Biochemist: The target is a CD-NTase/cGAS isopeptidase from Gammaproteobacteria: MNMNELVFIDDFDNHVVIMSEVVMRLNSYRQTHYTSTESGGTLIGERRGQHLVITHISEPGQDDVRNRTGLERKGIHHQQKVNDLFQQSNGFIVYLGEWHTHPEDFPHPSFIDIKSWVMGIVATEPMIMLIVGRKDIWIGKKIKNDIKKLKKKMVS

The starting minibinder is: EEEFLILSEGIALFRVPDEIVVVIEFDDSYFVFYFDEDDLDDDTTDDEIVEEAVERFLNPIRLDFRRLN

Backbone model:
Amino acid sequence: MNMNELVFIDDFDNHVVIMSEVVMRLNSYRQTHYTSTESGGTLIGERRGQHLVITHISEPGQDDVRNRTGLERKGIHHQQKVNDLFQQSNGFIVYLGEWHTHPEDFPHPSFIDIKSWVMGIVATEPMIMLIVGRKDIWIGKKIKNDIKKLKKKMVS
Amino acid sequence: EEEFLILSEGIALFRVPDEIVVVIEFDDSYFVFYFDEDDLDDDTTDDEIVEEAVERFLNPIRLDFRRLN
């Protein structure tokens, strides 16, 4: 059974789409066991007008330090994947934000997460922050200074 | 230092180089307000900064008036 893509909307009805292959990969990282470590990486994809399509992610690797999310200084493979996709697509596939996991069923950003995003994601284009919980996800869009929670769009 | 100061549910203040950042949580969204330390009096308290951030959050049109040059 293929996972369906996920679609989210902002306050202006602009879409953020997570392609089904990405949904499957993100779900495989849910912290469903008490020994599960936190996972994280980058969100990668396309800007289609005002809409965002997440087509790829970078994922944890052997060189990552997996005792905190959002700090990926150790694994160069995250940056390498972004650079490779950008070059191979002639600049159409770009960095869109970051993802990480929480060990709770219904995740919410901590103020530590918020500080990390405010200080670390400095861009003029909208960026996506995604937290994968055990049963649900939290997803927000950073526009200028603010981080707005997105609403899930039910598949029609 | 770079410590969080959690002043009430849904409001946090943290200090970074040259700026003070206030984050207000509302309806699972996060609104971020920056204050340049160069624009503040030396005796301005954290409570006063938070009060100004809350005012900006509740009355966003006020900032546009101050930027007419």

Structural biologist: All structures and outcomes here are computed, with each effect judged from a predicted interface and nothing measured in a lab.

Biochemist: What happens with valine in place of the binder's Phe14 and alanine in place of Val16?

Structural biologist: Predicted binding is reduced. On the binder's second strand, Phe14 lies against the target's helical Lys115, Val118 and Met119, and Val16 against Met119. The variant has no reliable pose. Smaller side chains probably cover this patch poorly, though either substitution could be responsible.

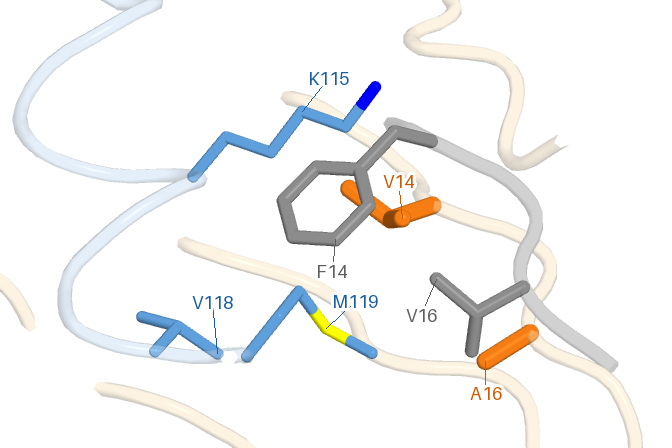
Valine at 14 and alanine at 16 near the target's Lys115, Val118 and Met119, with old side chains gray, new ones orange and target residues blue. These views use one predicted model apiece and draw its polar contacts as dashes; the text follows the consensus of the predictions, so the two can differ.

Biochemist: And just tyrosine in place of Phe14?

Structural biologist: That is a predicted loss, with the binder's placement uncertain. Tyrosine keeps the ring but adds a hydroxyl, which may be hard to accommodate against the target's nonpolar Val118 and Met119.

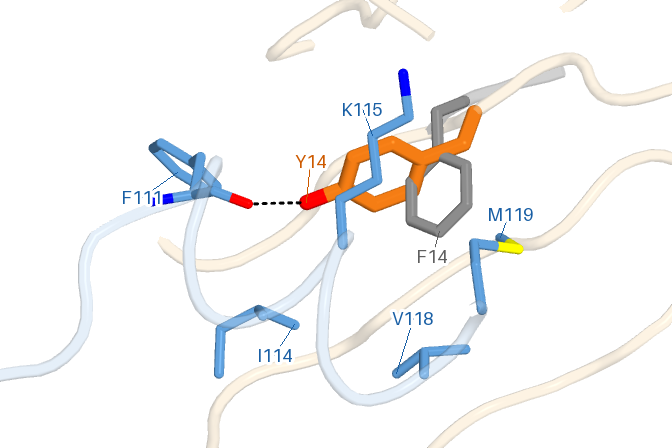
Tyrosine at 14 near the target's Lys115, Val118 and Met119.

Biochemist: What about alanine in place of Val16, serine in place of Asp28 and glutamate in place of Ser29?

Structural biologist: The modelled interface deteriorates sharply, leaving no dependable pose. The binder's loop residue Asp28 normally hydrogen-bonds to the target's His108 and Trp138 and forms a salt bridge with Lys149, whose backbone bonds to the binder's Ser29. Removing the charge at 28 may hurt, but the other substitutions could too.

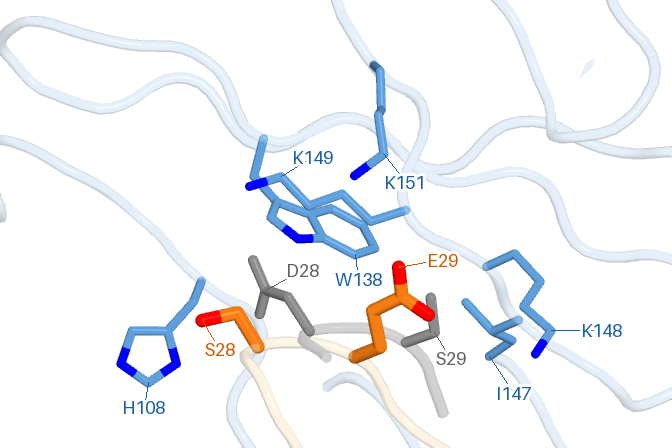
Serine at 28 and glutamate at 29 near the target's His108, Trp138 and Lys149.

Biochemist: Suppose we put glutamine in place of Phe4 and tyrosine in place of Phe31.

Structural biologist: This step is a predicted gain and becomes the parent sequence, meaning the best design so far. On the first strand, Gln4 gives up phenylalanine's contacts with the target's Phe111, Ile112 and Lys115, and the binder's Val23 also loses Phe111. Tyr31, on the fourth strand, still rests against the target's Asp146 and Lys148. Its hydroxyl may suit those charged neighbors, but the contacts don't explain the gain.

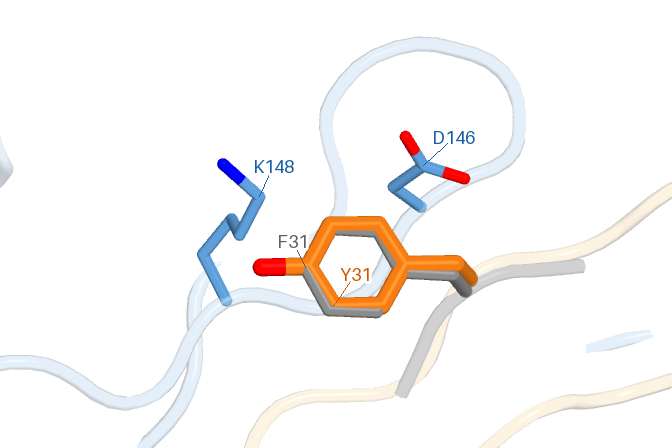
Tyrosine at 31 beside the target's Asp146 and Lys148.

Biochemist: How does isoleucine in place of Val23 fare?

Structural biologist: Predicted binding is improved, so it is kept. From the third strand, valine reaches only the target's Ile114, whereas isoleucine also meets Phe111 and Lys115. Its extra carbon plausibly fills space against the helix. The binder's Phe14 trades the target's Met119 for Ile112, its Glu25 gains Phe111, and its Tyr30 hydrogen-bonds to the backbone of Pro109.

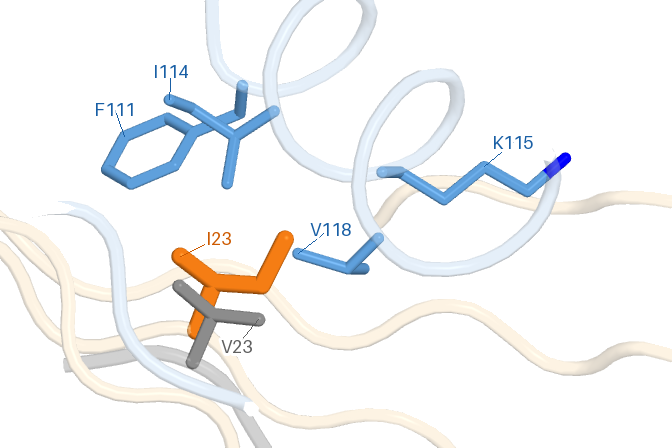
Isoleucine at 23 with the target's Phe111, Ile114 and Lys115.

Biochemist: And threonine in place of Gly10?

Structural biologist: Predicted binding is essentially unchanged, and the parent sequence stays. Either residue in this loop only grazes the target's Phe111, so the added side chain seems to offer little.

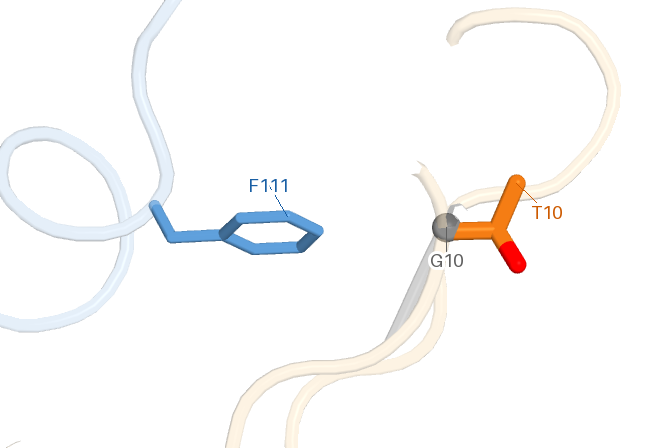
Threonine at 10 near the target's Phe111.

Biochemist: What does glutamate in place of Asp28 do?

Structural biologist: It is computed to be roughly neutral and isn't adopted. The longer acid loses the hydrogen bond to the target's His108 but keeps the salt bridge with Lys149, suggesting that this hydrogen bond is dispensable.

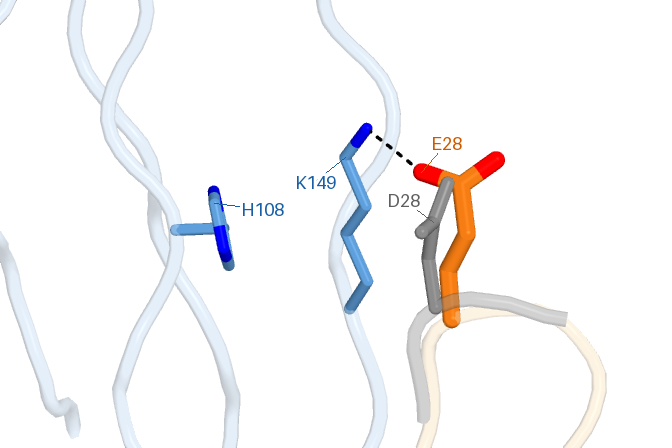
Glutamate at 28 with the target's His108 and Lys149.

Biochemist: Take phenylalanine in place of Gly10, histidine in place of Asp28 and isoleucine in place of Ser29.

Structural biologist: Together they give a large predicted loss, and no trustworthy pose emerges. Histidine cannot supply a negative charge for the target's Lys149, and isoleucine has no hydroxyl to offer its backbone. Phenylalanine might also strain the binder's loop, so the cause remains open.

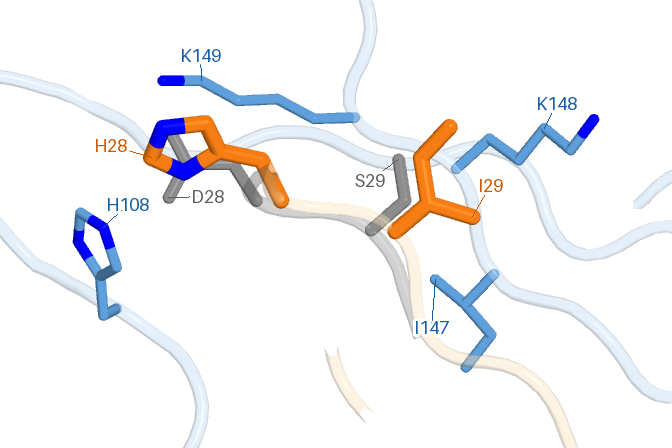
Histidine at 28 and isoleucine at 29, overlaid on the earlier design's pose near the target's His108, Lys148 and Lys149.

Biochemist: What about histidine in place of Phe26, arginine in place of Tyr34 and alanine in place of Arg66?

Structural biologist: The modelled interface improves, and all three carry forward. On the fourth strand, Tyr34 simply leans on the target's Asn145, while arginine hydrogen-bonds to it and reaches Val118. A long chain with a polar tip may suit that mixed surface. Positions 26 and 66 make no lasting target contact, but could contribute indirectly.

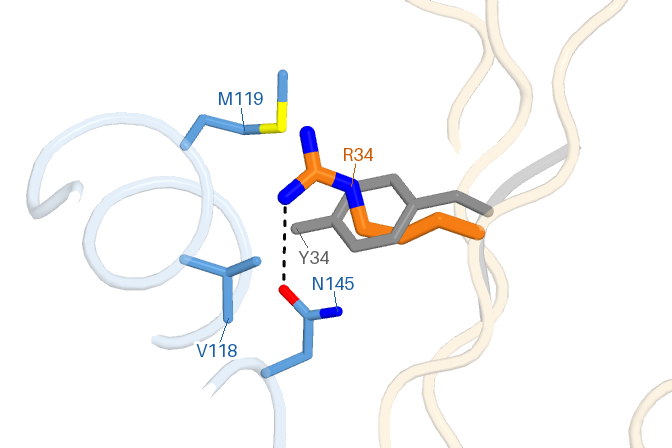
Arginine at 34 with the target's Val118 and Asn145.

Biochemist: And proline in place of Glu2, aspartate in place of Glu19 and glutamine in place of Ile23?

Structural biologist: Predicted binding is greatly reduced, with no settled pose. Proline removes Glu2's salt bridge to the target's Lys115, and glutamine brings a polar amide to where isoleucine meets Phe111 and Ile114. Either could be costly, whereas Glu19 only skims the target's Met119.

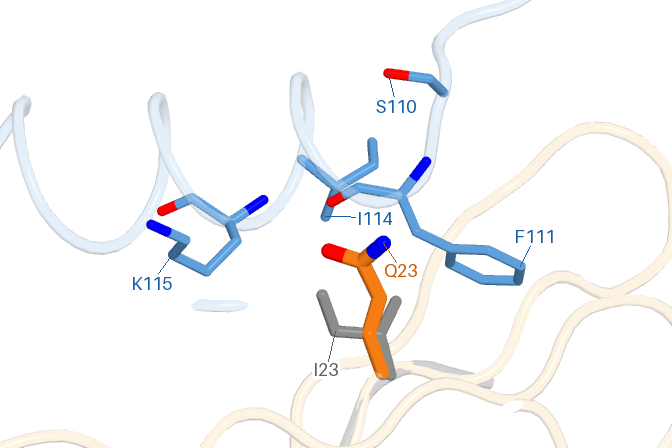
Glutamine at 23, overlaid on the earlier design's pose near the target's Phe111, Ile114 and Lys115.

Biochemist: How about serine in place of Ala12 with aspartate in place of Ile23?

Structural biologist: The pair is computed to be strongly unfavorable, and the model cannot place the binder with confidence. Both original residues, on the second and third strands, touch the target's Phe111. Polar groups there, especially a charge, would probably shed water without finding partners.

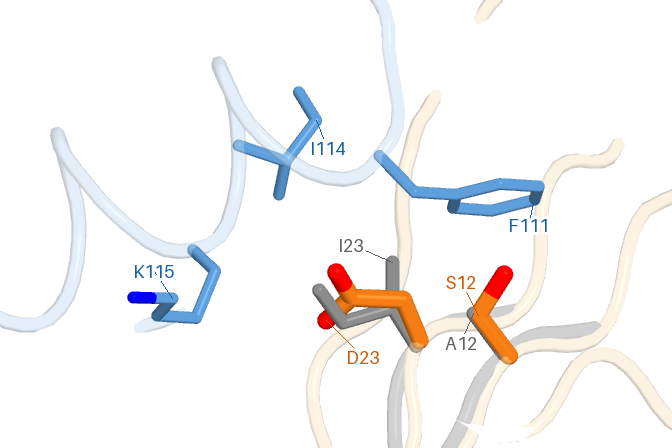
Aspartate at 23 and serine at 12, overlaid on the earlier design's pose near the target's Phe111 and Ile114.

Biochemist: What happens with leucine in place of Tyr30?

Structural biologist: This single substitution causes a large predicted loss. From the fourth strand, tyrosine contacts the target's Pro109, Phe111, Ile114 and Trp138 and hydrogen-bonds to Pro109's backbone. Leucine touches only Ile114 and Ile147, although the backbone pairing with Ile147 survives. The binder's Ile23 also loses Phe111 and Lys115, and new contacts elsewhere don't compensate. The site seems to need the ring's reach, and perhaps its hydroxyl.

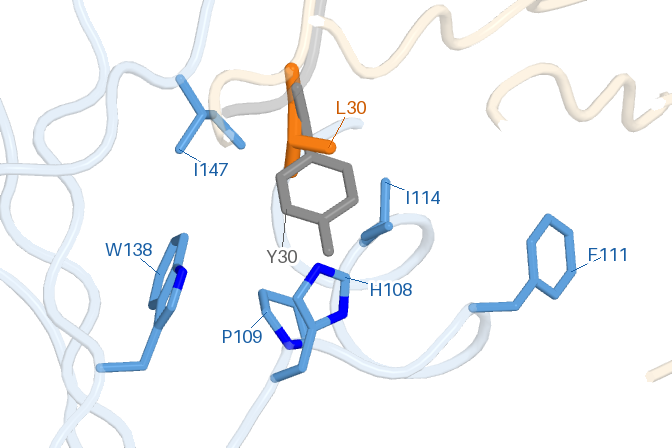
Leucine at 30 among the target's Pro109, Phe111, Ile114, Trp138 and Ile147.

Biochemist: And leucine in place of Gln4?

Structural biologist: There is no appreciable predicted change, so glutamine stays. Both merely brush the target's Ile112, presumably too lightly for a greasier side chain to help.

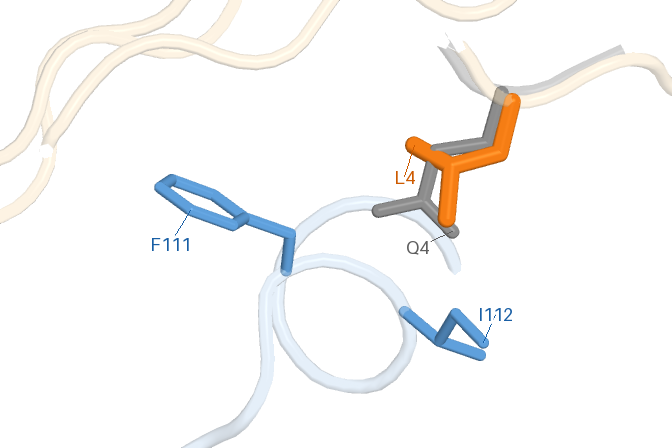
Leucine at 4 near the target's Phe111 and Ile112.

Biochemist: Consider asparagine in place of Asp28, lysine in place of Tyr30 and asparagine in place of Tyr31.

Structural biologist: The modelled interface deteriorates badly, and the pose becomes uncertain. This step removes the charge facing the target's Lys149, the ring against Pro109 and Phe111, and the ring over Asp146 and Lys148. Given the leucine result, losing Tyr30 might suffice, but the effects aren't separable.

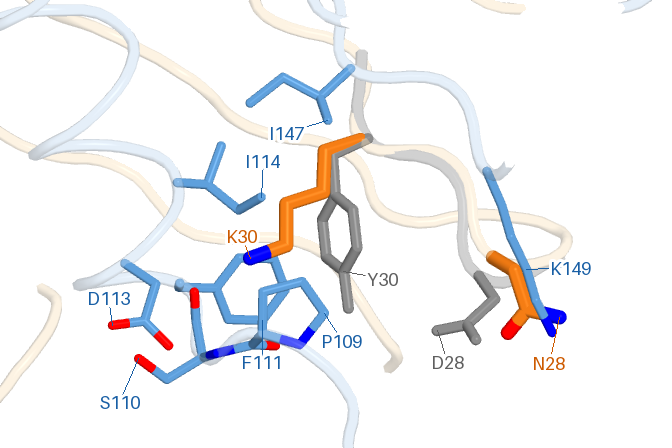
Lysine at 30 and asparagine at 28, overlaid on the earlier design's pose near the target's Pro109, Phe111 and Lys149.

Biochemist: What about valine in place of Ile11, methionine in place of Ile23 and glutamate in place of Arg34?

Structural biologist: Predicted binding is markedly reduced. Position 11 still hardly reaches the target's Phe111, and methionine keeps isoleucine's partners. Glu34 still hydrogen-bonds to the target's Asn145 but loses Val118. Methionine's flexibility or the charge reversal might matter, since these modest contact changes don't explain so large a drop.

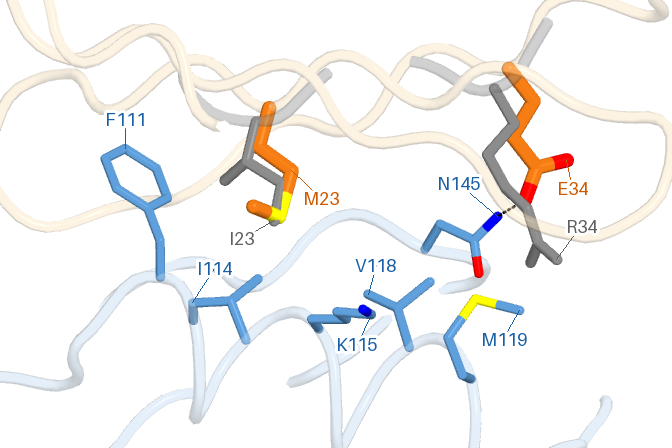
Methionine at 23 and glutamate at 34 near the target's Phe111, Ile114, Val118 and Asn145.

Biochemist: And glutamate in place of Asp28, asparagine in place of Ser29 and lysine in place of Pro60?

Structural biologist: They are computed to be favorable and enter the parent sequence. Glu28 keeps the salt bridge to the target's Lys149 while dropping a hydrogen bond to Trp138, and Asn29 preserves serine's contacts with Lys148 and Lys149's backbone. On the binder's helix, Lys60 forms a salt bridge with the target's Asp146, where proline had no steady partner. That may help, though no variant isolates it. Meanwhile the binder's Tyr30 loses Trp138, its Arg34 loses Val118, and its Val32 loses a backbone hydrogen bond to Asp146.

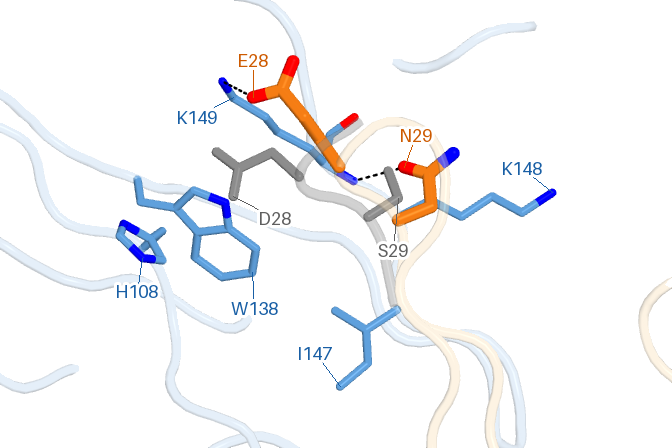
Asparagine at 29 and glutamate at 28 with the target's Trp138, Lys148 and Lys149.

Biochemist: Suppose we put threonine in place of Ile11, glutamine in place of Glu19 and glycine in place of Ala53.

Structural biologist: The result is a predicted loss, which the contacts don't account for. Positions 11 and 19 remain marginal to the target's Phe111 and Met119, and the binder's Arg34 even gains hydrogen bonds to Asn145 and Val118's backbone. Glycine, away from the interface, might destabilize the binder's helix.

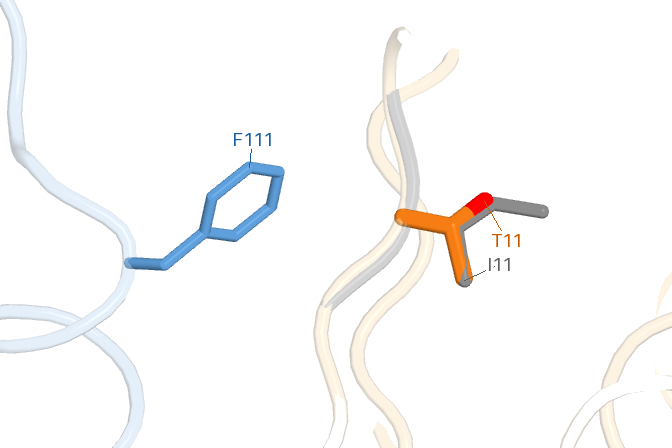
Threonine at 11 near the target's Phe111.

Biochemist: How about leucine in place of Gln4, proline in place of Asp42 and alanine in place of Arg67?

Structural biologist: Predicted binding is about the same, and none is retained. These strand, loop and helix positions have no persistent target contact before or after, which fits the neutral result.

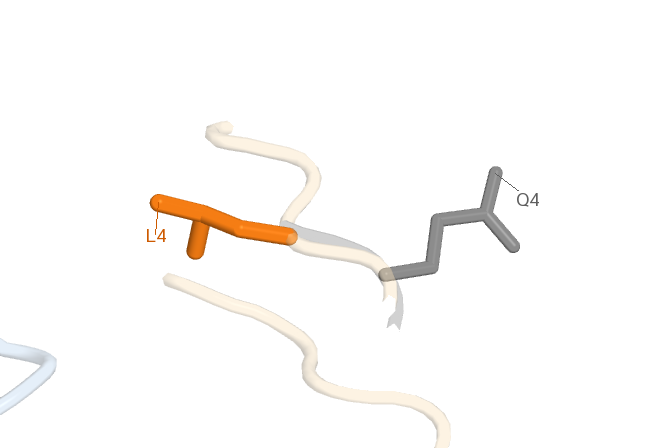
Leucine at 4, with no target residue close enough to draw.

Biochemist: And alanine in place of Ile11, leucine in place of Ala12 and proline in place of Arg34?

Structural biologist: That brings a large predicted loss. Ala11 falls out of reach of the target's Phe111, while Leu12 still touches it. The binder's Ile23 loses Phe111 and Lys115, and its Phe14 shifts from Ile112 to Met119, so leucine may crowd the site. Proline, only faintly touching the target's Asn145, could also distort the fourth strand.

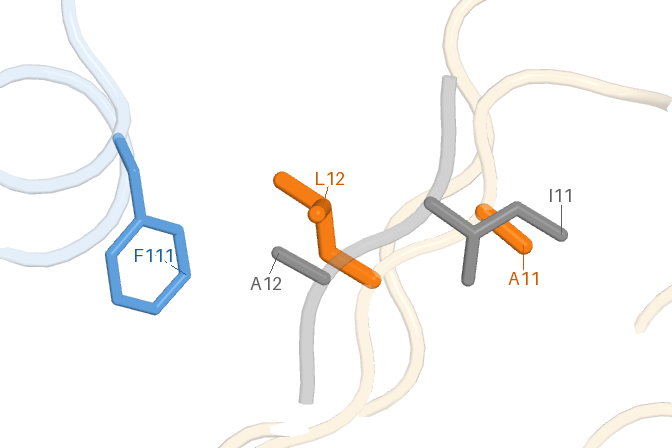
Leucine at 12 and alanine at 11 near the target's Phe111.

Biochemist: Which design is best overall?

Structural biologist: The parent sequence that acquired Glu28, Asn29 and Lys60. It also carries Gln4, Ile23, His26, Tyr31, Arg34 and Ala66, and its confidently modelled interface shows a large predicted gain over the start.

Its sequence is: EEEQLILSEGIALFRVPDEIVVIIEHDENYYVFRFDEDDLDDDTTDDEIVEEAVERFLNKIRLDFARLN

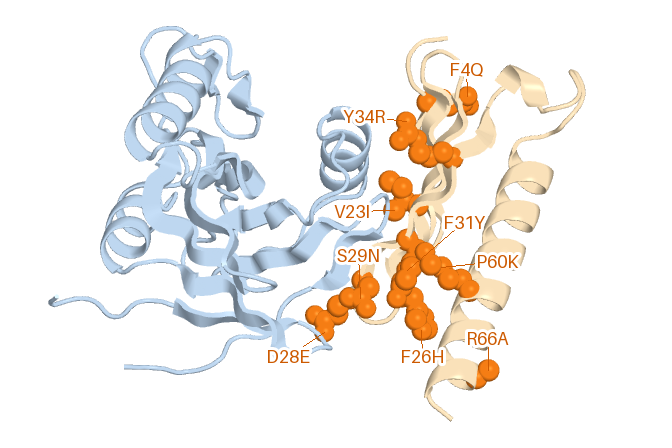
The whole final complex, with the target pale blue, the binder pale orange and side chains that differ from the start as orange spheres.

Biochemist: So what does this target want from a binder?

Structural biologist: The predictions favor nonpolar cover for the target's helical Phe111, Ile114, Val118 and Met119, supplied by the binder's Leu7, Ala12, Phe14, Val16, Ile23 and Val32. Single substitutions support phenylalanine over tyrosine at 14, isoleucine over valine at 23, and above all tyrosine over leucine at 30, where the ring meets the target's Pro109, Phe111 and Ile114 and the backbone pairs with Ile147.

Along the target's strand, the favored designs offer an acid at 28 for Lys149, a small polar residue at 29 for its backbone, an aromatic ring at 31 over Asp146 and Lys148, and lysine at 60 for Asp146. Less certainly, since these substitutions come in groups, the predictions argue against shrinking 14 and 16, polar residues at 23, bulk at 12, removing the charge at 28, and glutamate or proline at 34.